# Fitting a nanobody to the strands and loops of an OB fold

The site posed a problem of mixed chemistry: its β-strands displayed aliphatic, aromatic and charged side chains close together, and a neighbouring loop carried both acidic and nonpolar groups. The target was an OB-fold domain-containing protein from Burkholderia pseudomallei, possibly just one domain of it, and the binder was a 121-residue nanobody. All structures and outcomes here were computed predictions, and none was measured at the bench.

Target sequence: MAAQSGGGVVYASTTIFPKHGAAYNVALVSLNEGFRMMSTIVTDSADALAPGTPVQVDFDETDGMPRVIFRPLS

Starting nanobody: QVQLQESGGGLVQAGGSLRLSCAASGRSIIILGMGWYRQAPGKERELVATIFSDGITDYADSVRGRFTIARDNAKNTVYLQMNSLNPEDTAVYYCNALLVRGGGRRPVFYWGQGTQVTVSS

Predicted structure:
């Protein structure tokens, strides 16, 4: 993967509503390097999920294992 | 504990077709999206096609109109129908999934081990 800057924009995003449990965001991010990738966008604001919203890669951890996510730029 | 198993690769002549399959297995999984990446020798891995669990699809420009991604929700399986293949499509194709284990956990990526597609002229 060639996400050298870690920056990009939301290309598409949707919410998945499982039969049980919480809803989840899934998104395609168009990276500044010209590639798209599937990920999730972590935000408190539905407006931040609009196509074209600038985002930056971040990492969180589950059970000590890093997970790739994206966050909106302020 | 979660596994992605690809199948359907092989050798095919230019102009031909192949269908790749990828099945996700695991206990209590919620699939958010699945897709296919490919990596040709000397190149970086690139996204080929993606399908979200609500049916939204996307394709790389180089395959649009020739490849079709589809999902069998009952089997947690994604398919890539590849038509009008040319030698530039030669690569290892990797299945990818973004999924949640054990309800309420954060989504995590999983990758298959890859399947070779070789298109001869």

Numbering ran sequentially along each chain rather than by an antibody scheme. Each mutant was made from, and compared with, the parent sequence, meaning the best design up to that point.

## 1. F52D and V100L

The binder's Phe52, in CDR2, lay across target Thr14, Val26, Ala27, Leu28 and Met38, while Val100, in CDR3, touched target Tyr24. Predicted binding was much weaker, and no reliable pose emerged. Placing a carboxylate on a largely nonpolar patch was probably costly, although the mutations were not separated.

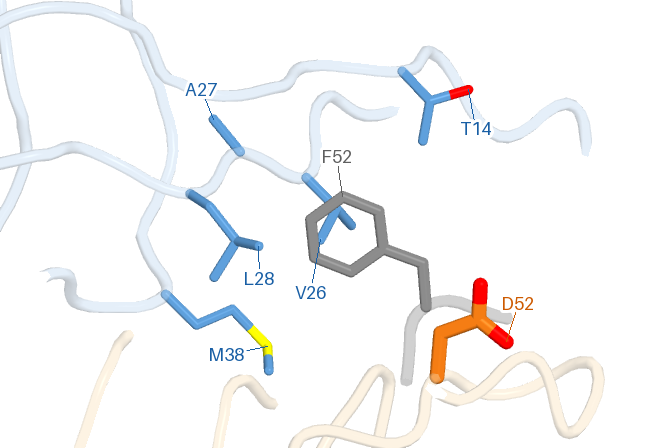
F52D near Thr14, Val26, Ala27, Leu28 and Met38, with the old side chain gray, the new one orange and target residues blue. Throughout, dashed lines are the polar contacts of just the one model drawn; only those that persist from model to model count as bonds in the text.

## 2. V108H

Val108, in CDR3, had no consistent contact with the target. Histidine was predicted to be helpful and entered the parent sequence. It hydrogen-bonded to target Asp63 and rested against Met65 and Arg67, while the backbone of binder Arg105 gained a hydrogen bond to target Tyr24. The longer, polar ring apparently reached a loop that valine could not.

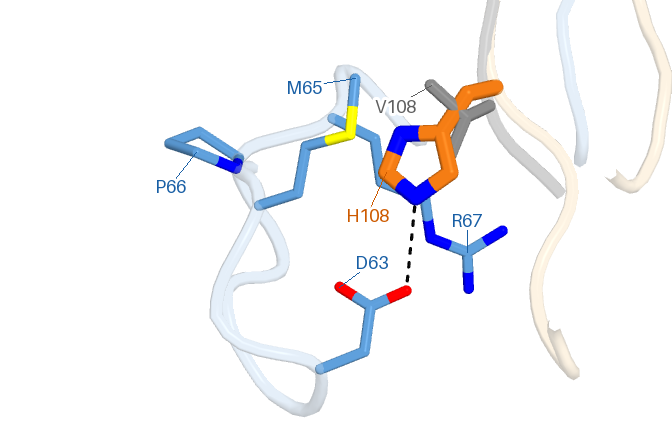
V108H beside target Asp63, Met65, Pro66 and Arg67.

## 3. D54E and L98Y

Asp54, in CDR2, hydrogen-bonded to target Thr14 and touched Ile16; Leu98, in CDR3, sat against target Val26, Met38 and Ser39. The pair was predicted to be very harmful, leaving no dependable pose. Both side chains grew, and either could have crowded the interface.

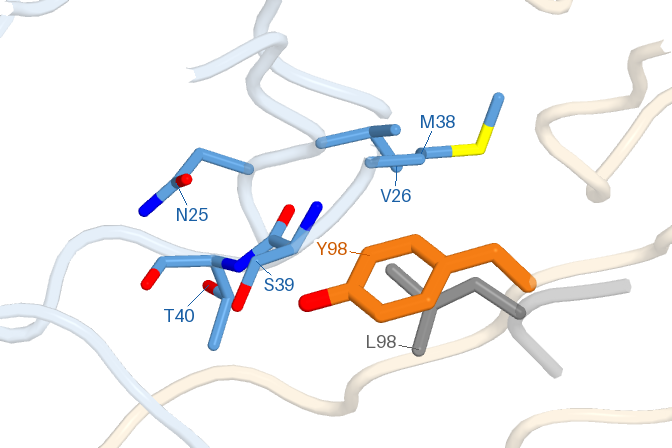
L98Y among target Val26, Met38, Ser39 and Thr40.

## 4. V100M

The binder's Val100 leaned on target Tyr24. With methionine there, predicted binding fell sharply. Met100 still touched Tyr24, but binder Ile30 left target Pro18 and the Arg105 backbone lost its bond to Tyr24. The longer chain may have displaced the surrounding loops.

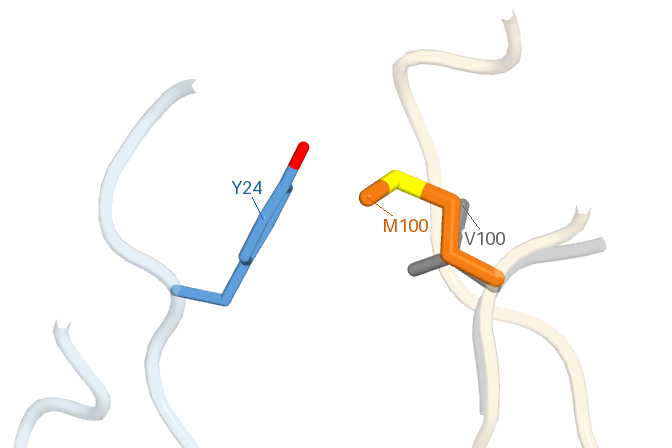
V100M next to target Tyr24.

## 5. D54F

This mutation replaced binder Asp54, the hydrogen-bond partner of target Thr14 and a neighbour of Ile16. The mutant was predicted to bind far more weakly and could not be placed with confidence. Phenylalanine could not supply that bond and was probably too bulky.

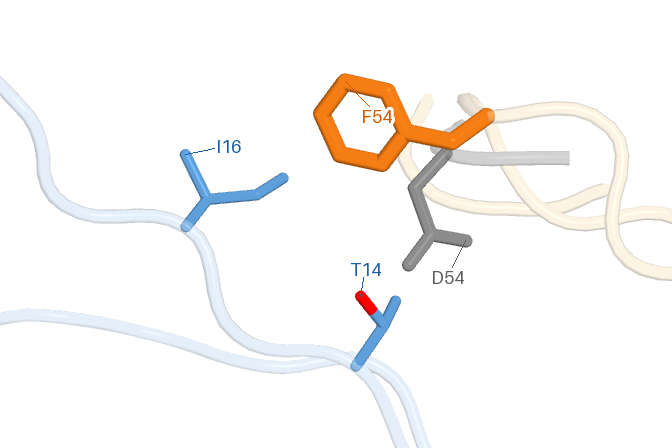
D54F beside target Thr14 and Ile16.

## 6. R106L

Arg106, in CDR3, formed a salt bridge with target Asp60 and touched Thr62, but also lay against the positively charged Arg67. Predicted binding was stronger with leucine, which was carried forward. Leu106 nestled against Thr62, Asp63 and Arg67, though binder Tyr37 lost a hydrogen bond to the target's Met38 backbone. Nonpolar packing and relief from repulsion seemingly outweighed the salt bridge.

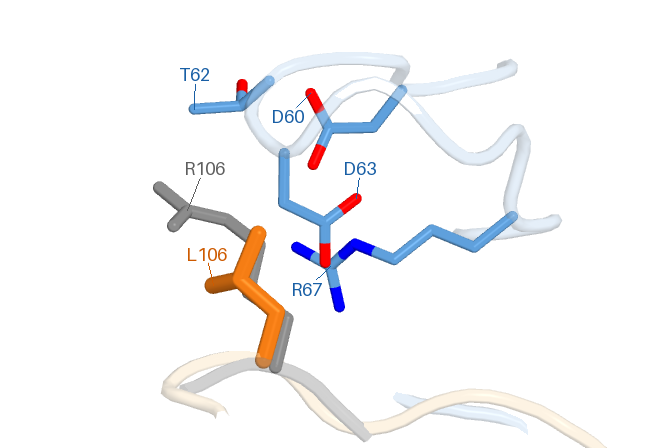
R106L among target Asp60, Thr62, Asp63 and Arg67.

## 7. L106H

The binder's Leu106, lying against target Thr62, Asp63 and Arg67, became histidine. This was predicted to be harmful. His106 still touched Thr62 and Arg67, and new hydrogen bonds linked CDR3 to Asp63, while binder Thr50 lost contact with target Met38. The contacts did not readily explain the decline; burying a polar ring may have cost more than the bonds returned.

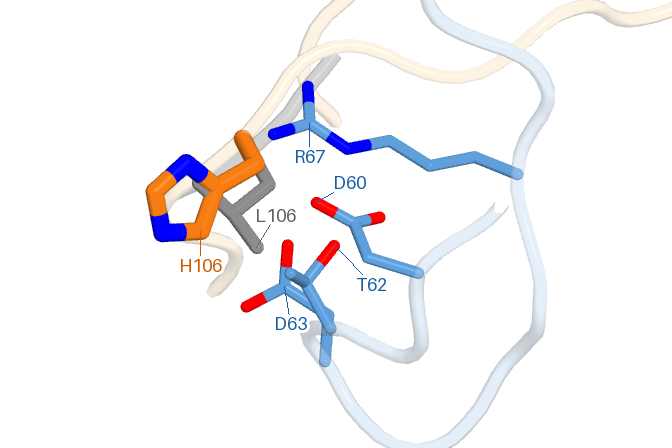
L106H with target Asp60, Thr62, Asp63 and Arg67.

## 8. L106T

Threonine next replaced the same leucine beside target Thr62, Asp63 and Arg67. Predicted binding was much weaker. Thr106 no longer touched Asp63, and binder His108 lost its hydrogen bond to that residue. A short, polar side chain probably supported this loop contact poorly.

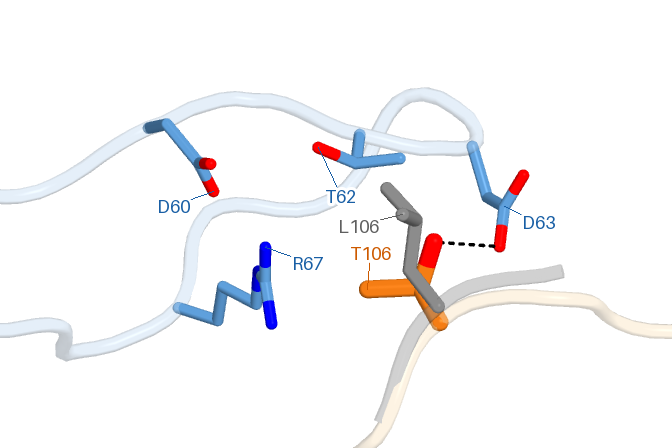
L106T facing target Asp60, Thr62, Asp63 and Arg67.

## 9. I56L and D58F

In CDR2, Ile56 only grazed target Thr14, whereas Asp58 touched Leu28 and formed a salt bridge with Arg36. Together the mutations strengthened predicted binding, and both were kept. Leu56 made no lasting contact, Phe58 covered target Tyr11, Ala12 and Leu28, and binder Tyr37 regained its bond to the Met38 backbone. Wider nonpolar coverage was a plausible reason, but neither mutation was tested alone.

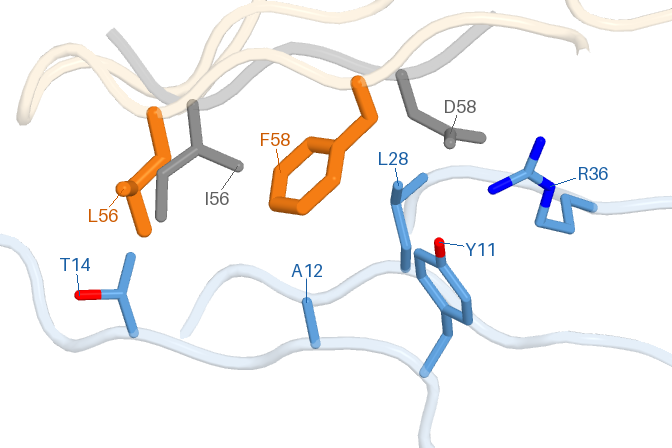
D58F and I56L near target Tyr11, Ala12, Thr14, Leu28 and Arg36.

## 10. F52N and F58D

The binder's Phe52 covered the patch around target Val26, Leu28 and Met38, and Phe58 adjoined it at Tyr11, Ala12 and Leu28. A large loss of predicted binding followed, with no trustworthy pose. Small polar groups presumably could not replace the rings flanking Leu28, though each mutation's share was unknown.

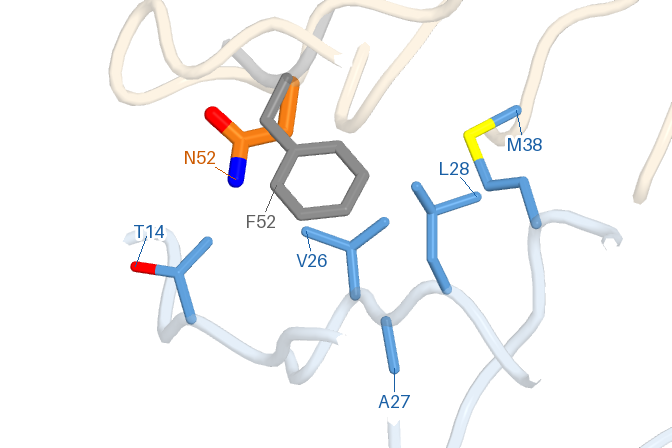
F52N laid onto the parent's pose, with target Thr14, Val26, Ala27, Leu28 and Met38.

## 11. G33N

Gly33, in CDR1, just brushed target Met38. Asparagine was predicted to be very harmful. It hydrogen-bonded to target Tyr24 and touched Val26 and Met38, but binder Leu32 lost Ile16 and Tyr24, and Ile30 lost Pro18. Making room for a side chain apparently pushed CDR1 out of place.

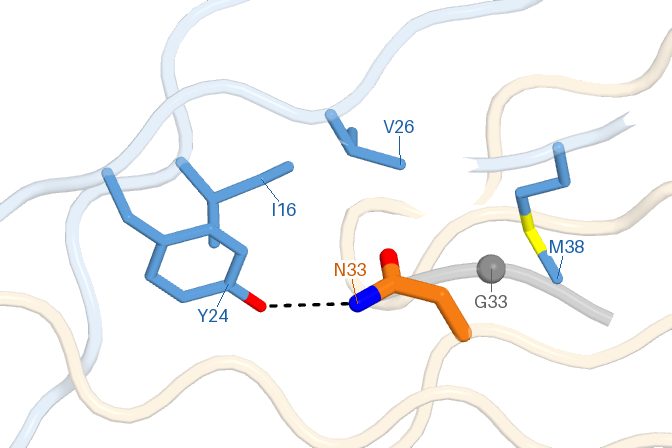
G33N near target Ile16, Tyr24, Val26 and Met38.

## 12. F52H

Histidine replaced binder Phe52, which spanned target Thr14, Val26, Ala27, Leu28 and Met38. Predicted binding dropped steeply. His52 reached only Thr14 and Val26, and binder Ser53 and Asp54 lost contact with Ile16. Aromatic character alone seemed insufficient, suggesting that phenylalanine's size and hydrophobicity mattered.

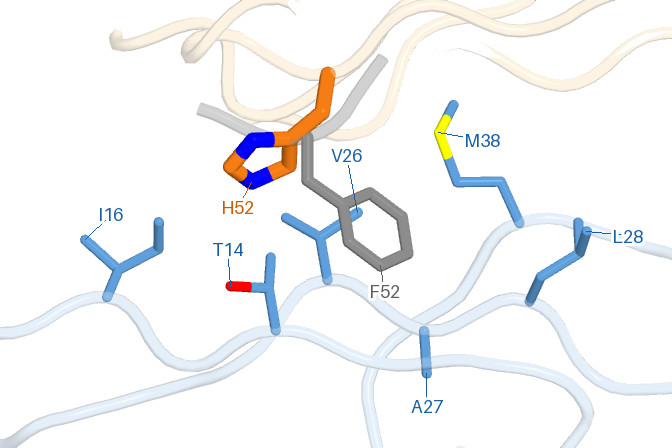
F52H over target Thr14, Val26, Ala27, Leu28 and Met38.

## 13. L32P and G33N

In CDR1, Leu32 contacted target Ile16, Tyr24 and Val26, and Gly33 lay at the edge of Met38. The double mutant had much weaker predicted binding. It docked differently, with Pro32 against target Phe59, Pro66 and Val68, and Asn33 against Met37. Both mutations restricted the backbone and may have reshaped the loop, but G33N had already been damaging alone, so proline's contribution was unclear.

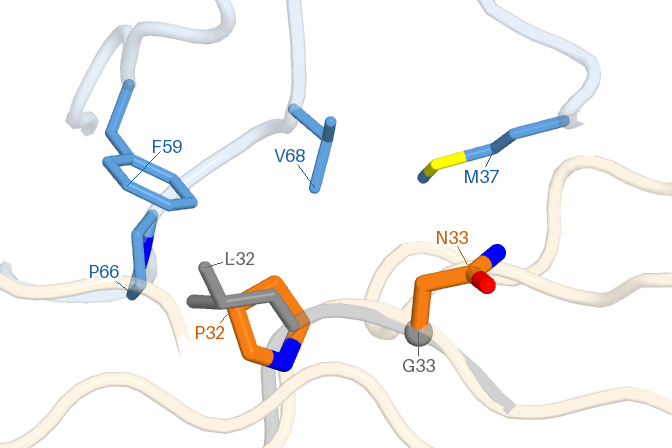
L32P and G33N near target Met37, Phe59, Pro66 and Val68, with the old binder laid onto the new pose.

## 14. F52G and L106E

The binder's Phe52 sat on the strands around target Val26, and Leu106 lay against target Thr62, Asp63 and Arg67. These mutations were predicted to be highly harmful, and no credible pose was found. Glycine removed the ring, while glutamate probably brought negative charge near target Asp60 and Asp63; either might have sufficed.

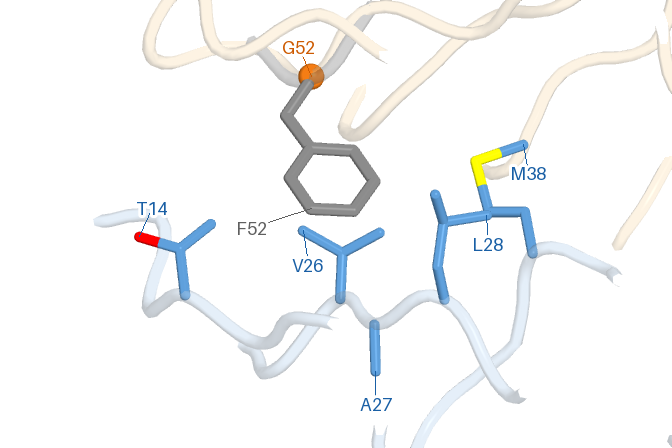
F52G laid onto the parent's pose, with target Thr14, Val26, Ala27, Leu28 and Met38.

## 15. F109S

Phe109, in CDR3, rested on target Met38 and Ser39. Serine gave stronger predicted binding and joined the parent sequence. Ser109 had no persistent target contact, and binder Arg64 no longer sat close to the like-charged target Arg36. A small shift may have eased that repulsion, but the contacts did not clearly explain the gain.

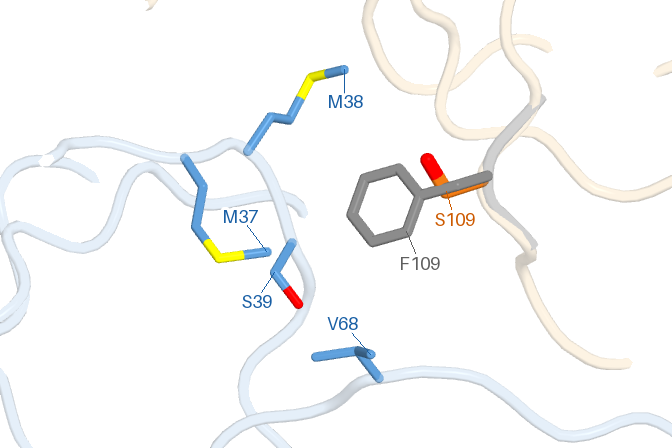
F109S near target Met37, Met38, Ser39 and Val68.

## 16. L32F

The binder's Leu32 fitted against target Ile16, Tyr24 and Val26. Predicted binding was far weaker with phenylalanine. The ring found no stable contact, and binder Ile30, Ser53 and Leu98 lost their contacts with target Pro18, Ile16 and Val26, respectively. It was probably too large for leucine's niche, and new contacts from CDR3 did not compensate.

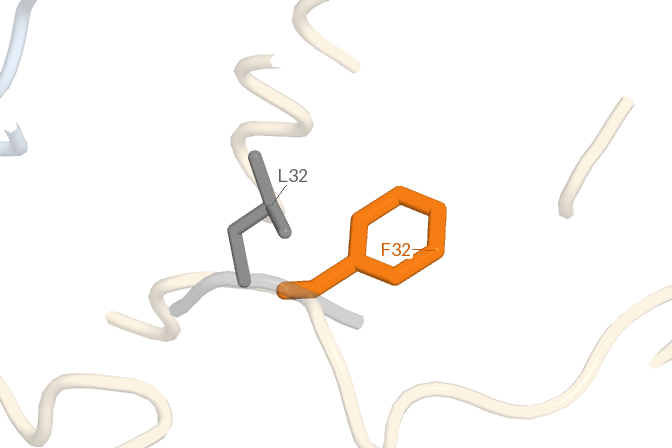
L32F, with the old binder laid onto the new pose and no target residue near enough to draw.

## 17. I30N and L32K

In CDR1, Ile30 touched target Pro18, and Leu32 met Ile16, Tyr24 and Val26. Replacing both weakened predicted binding greatly. Asn30 lost contact, Lys32 retained only Tyr24, and packing loosened in CDR2 and CDR3 despite new hydrogen bonds. Polar side chains likely suited this nonpolar edge poorly, though their effects could not be separated.

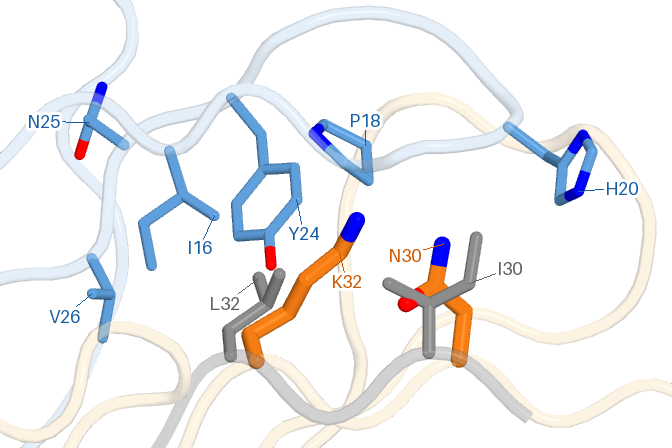
L32K and I30N near target Ile16, Pro18, Tyr24 and Val26.

## What the predictions favored at this site

The best design was mutant 15, carrying I56L, D58F, R106L, V108H and F109S. Its predicted binding was much stronger than that of the start, and its interface was modelled with confidence.

Final nanobody: QVQLQESGGGLVQAGGSLRLSCAASGRSIIILGMGWYRQAPGKERELVATIFSDGLTFYADSVRGRFTIARDNAKNTVYLQMNSLNPEDTAVYYCNALLVRGGGRLPHSYWGQGTQVTVSS

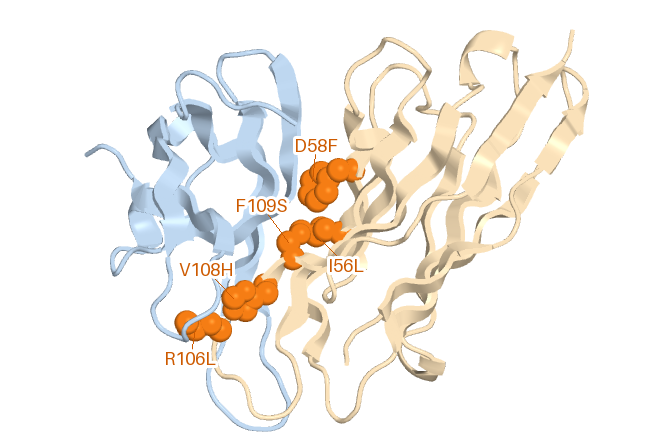
The final complex, with the target pale blue, the binder pale orange and side chains differing from the start as orange spheres.

The predictions favored closely fitted nonpolar side chains over the target's strands: binder Phe52 across Val26, Leu28 and Met38, Leu32 against Ile16, Tyr24 and Val26, and a compact Val100 on Tyr24. Binder Ile30, Phe58 and Leu98 extended this surface, although they were changed only alongside other mutations. Near the target's Asp63 and Arg67, leucine was preferred at binder position 106 and hydrogen-bonding histidine at 108. Elsewhere the predictions favored Asp54 bonded to target Thr14, glycine at 33, and serine over phenylalanine at 109.

They argued against polar residues at binder positions 52 and 106, and against extra bulk at 32, 33, 54 and 100. Salt bridges to target Arg36 and Asp60 appeared dispensable, and added hydrogen bonds were poor compensation when the nonpolar packing was disturbed.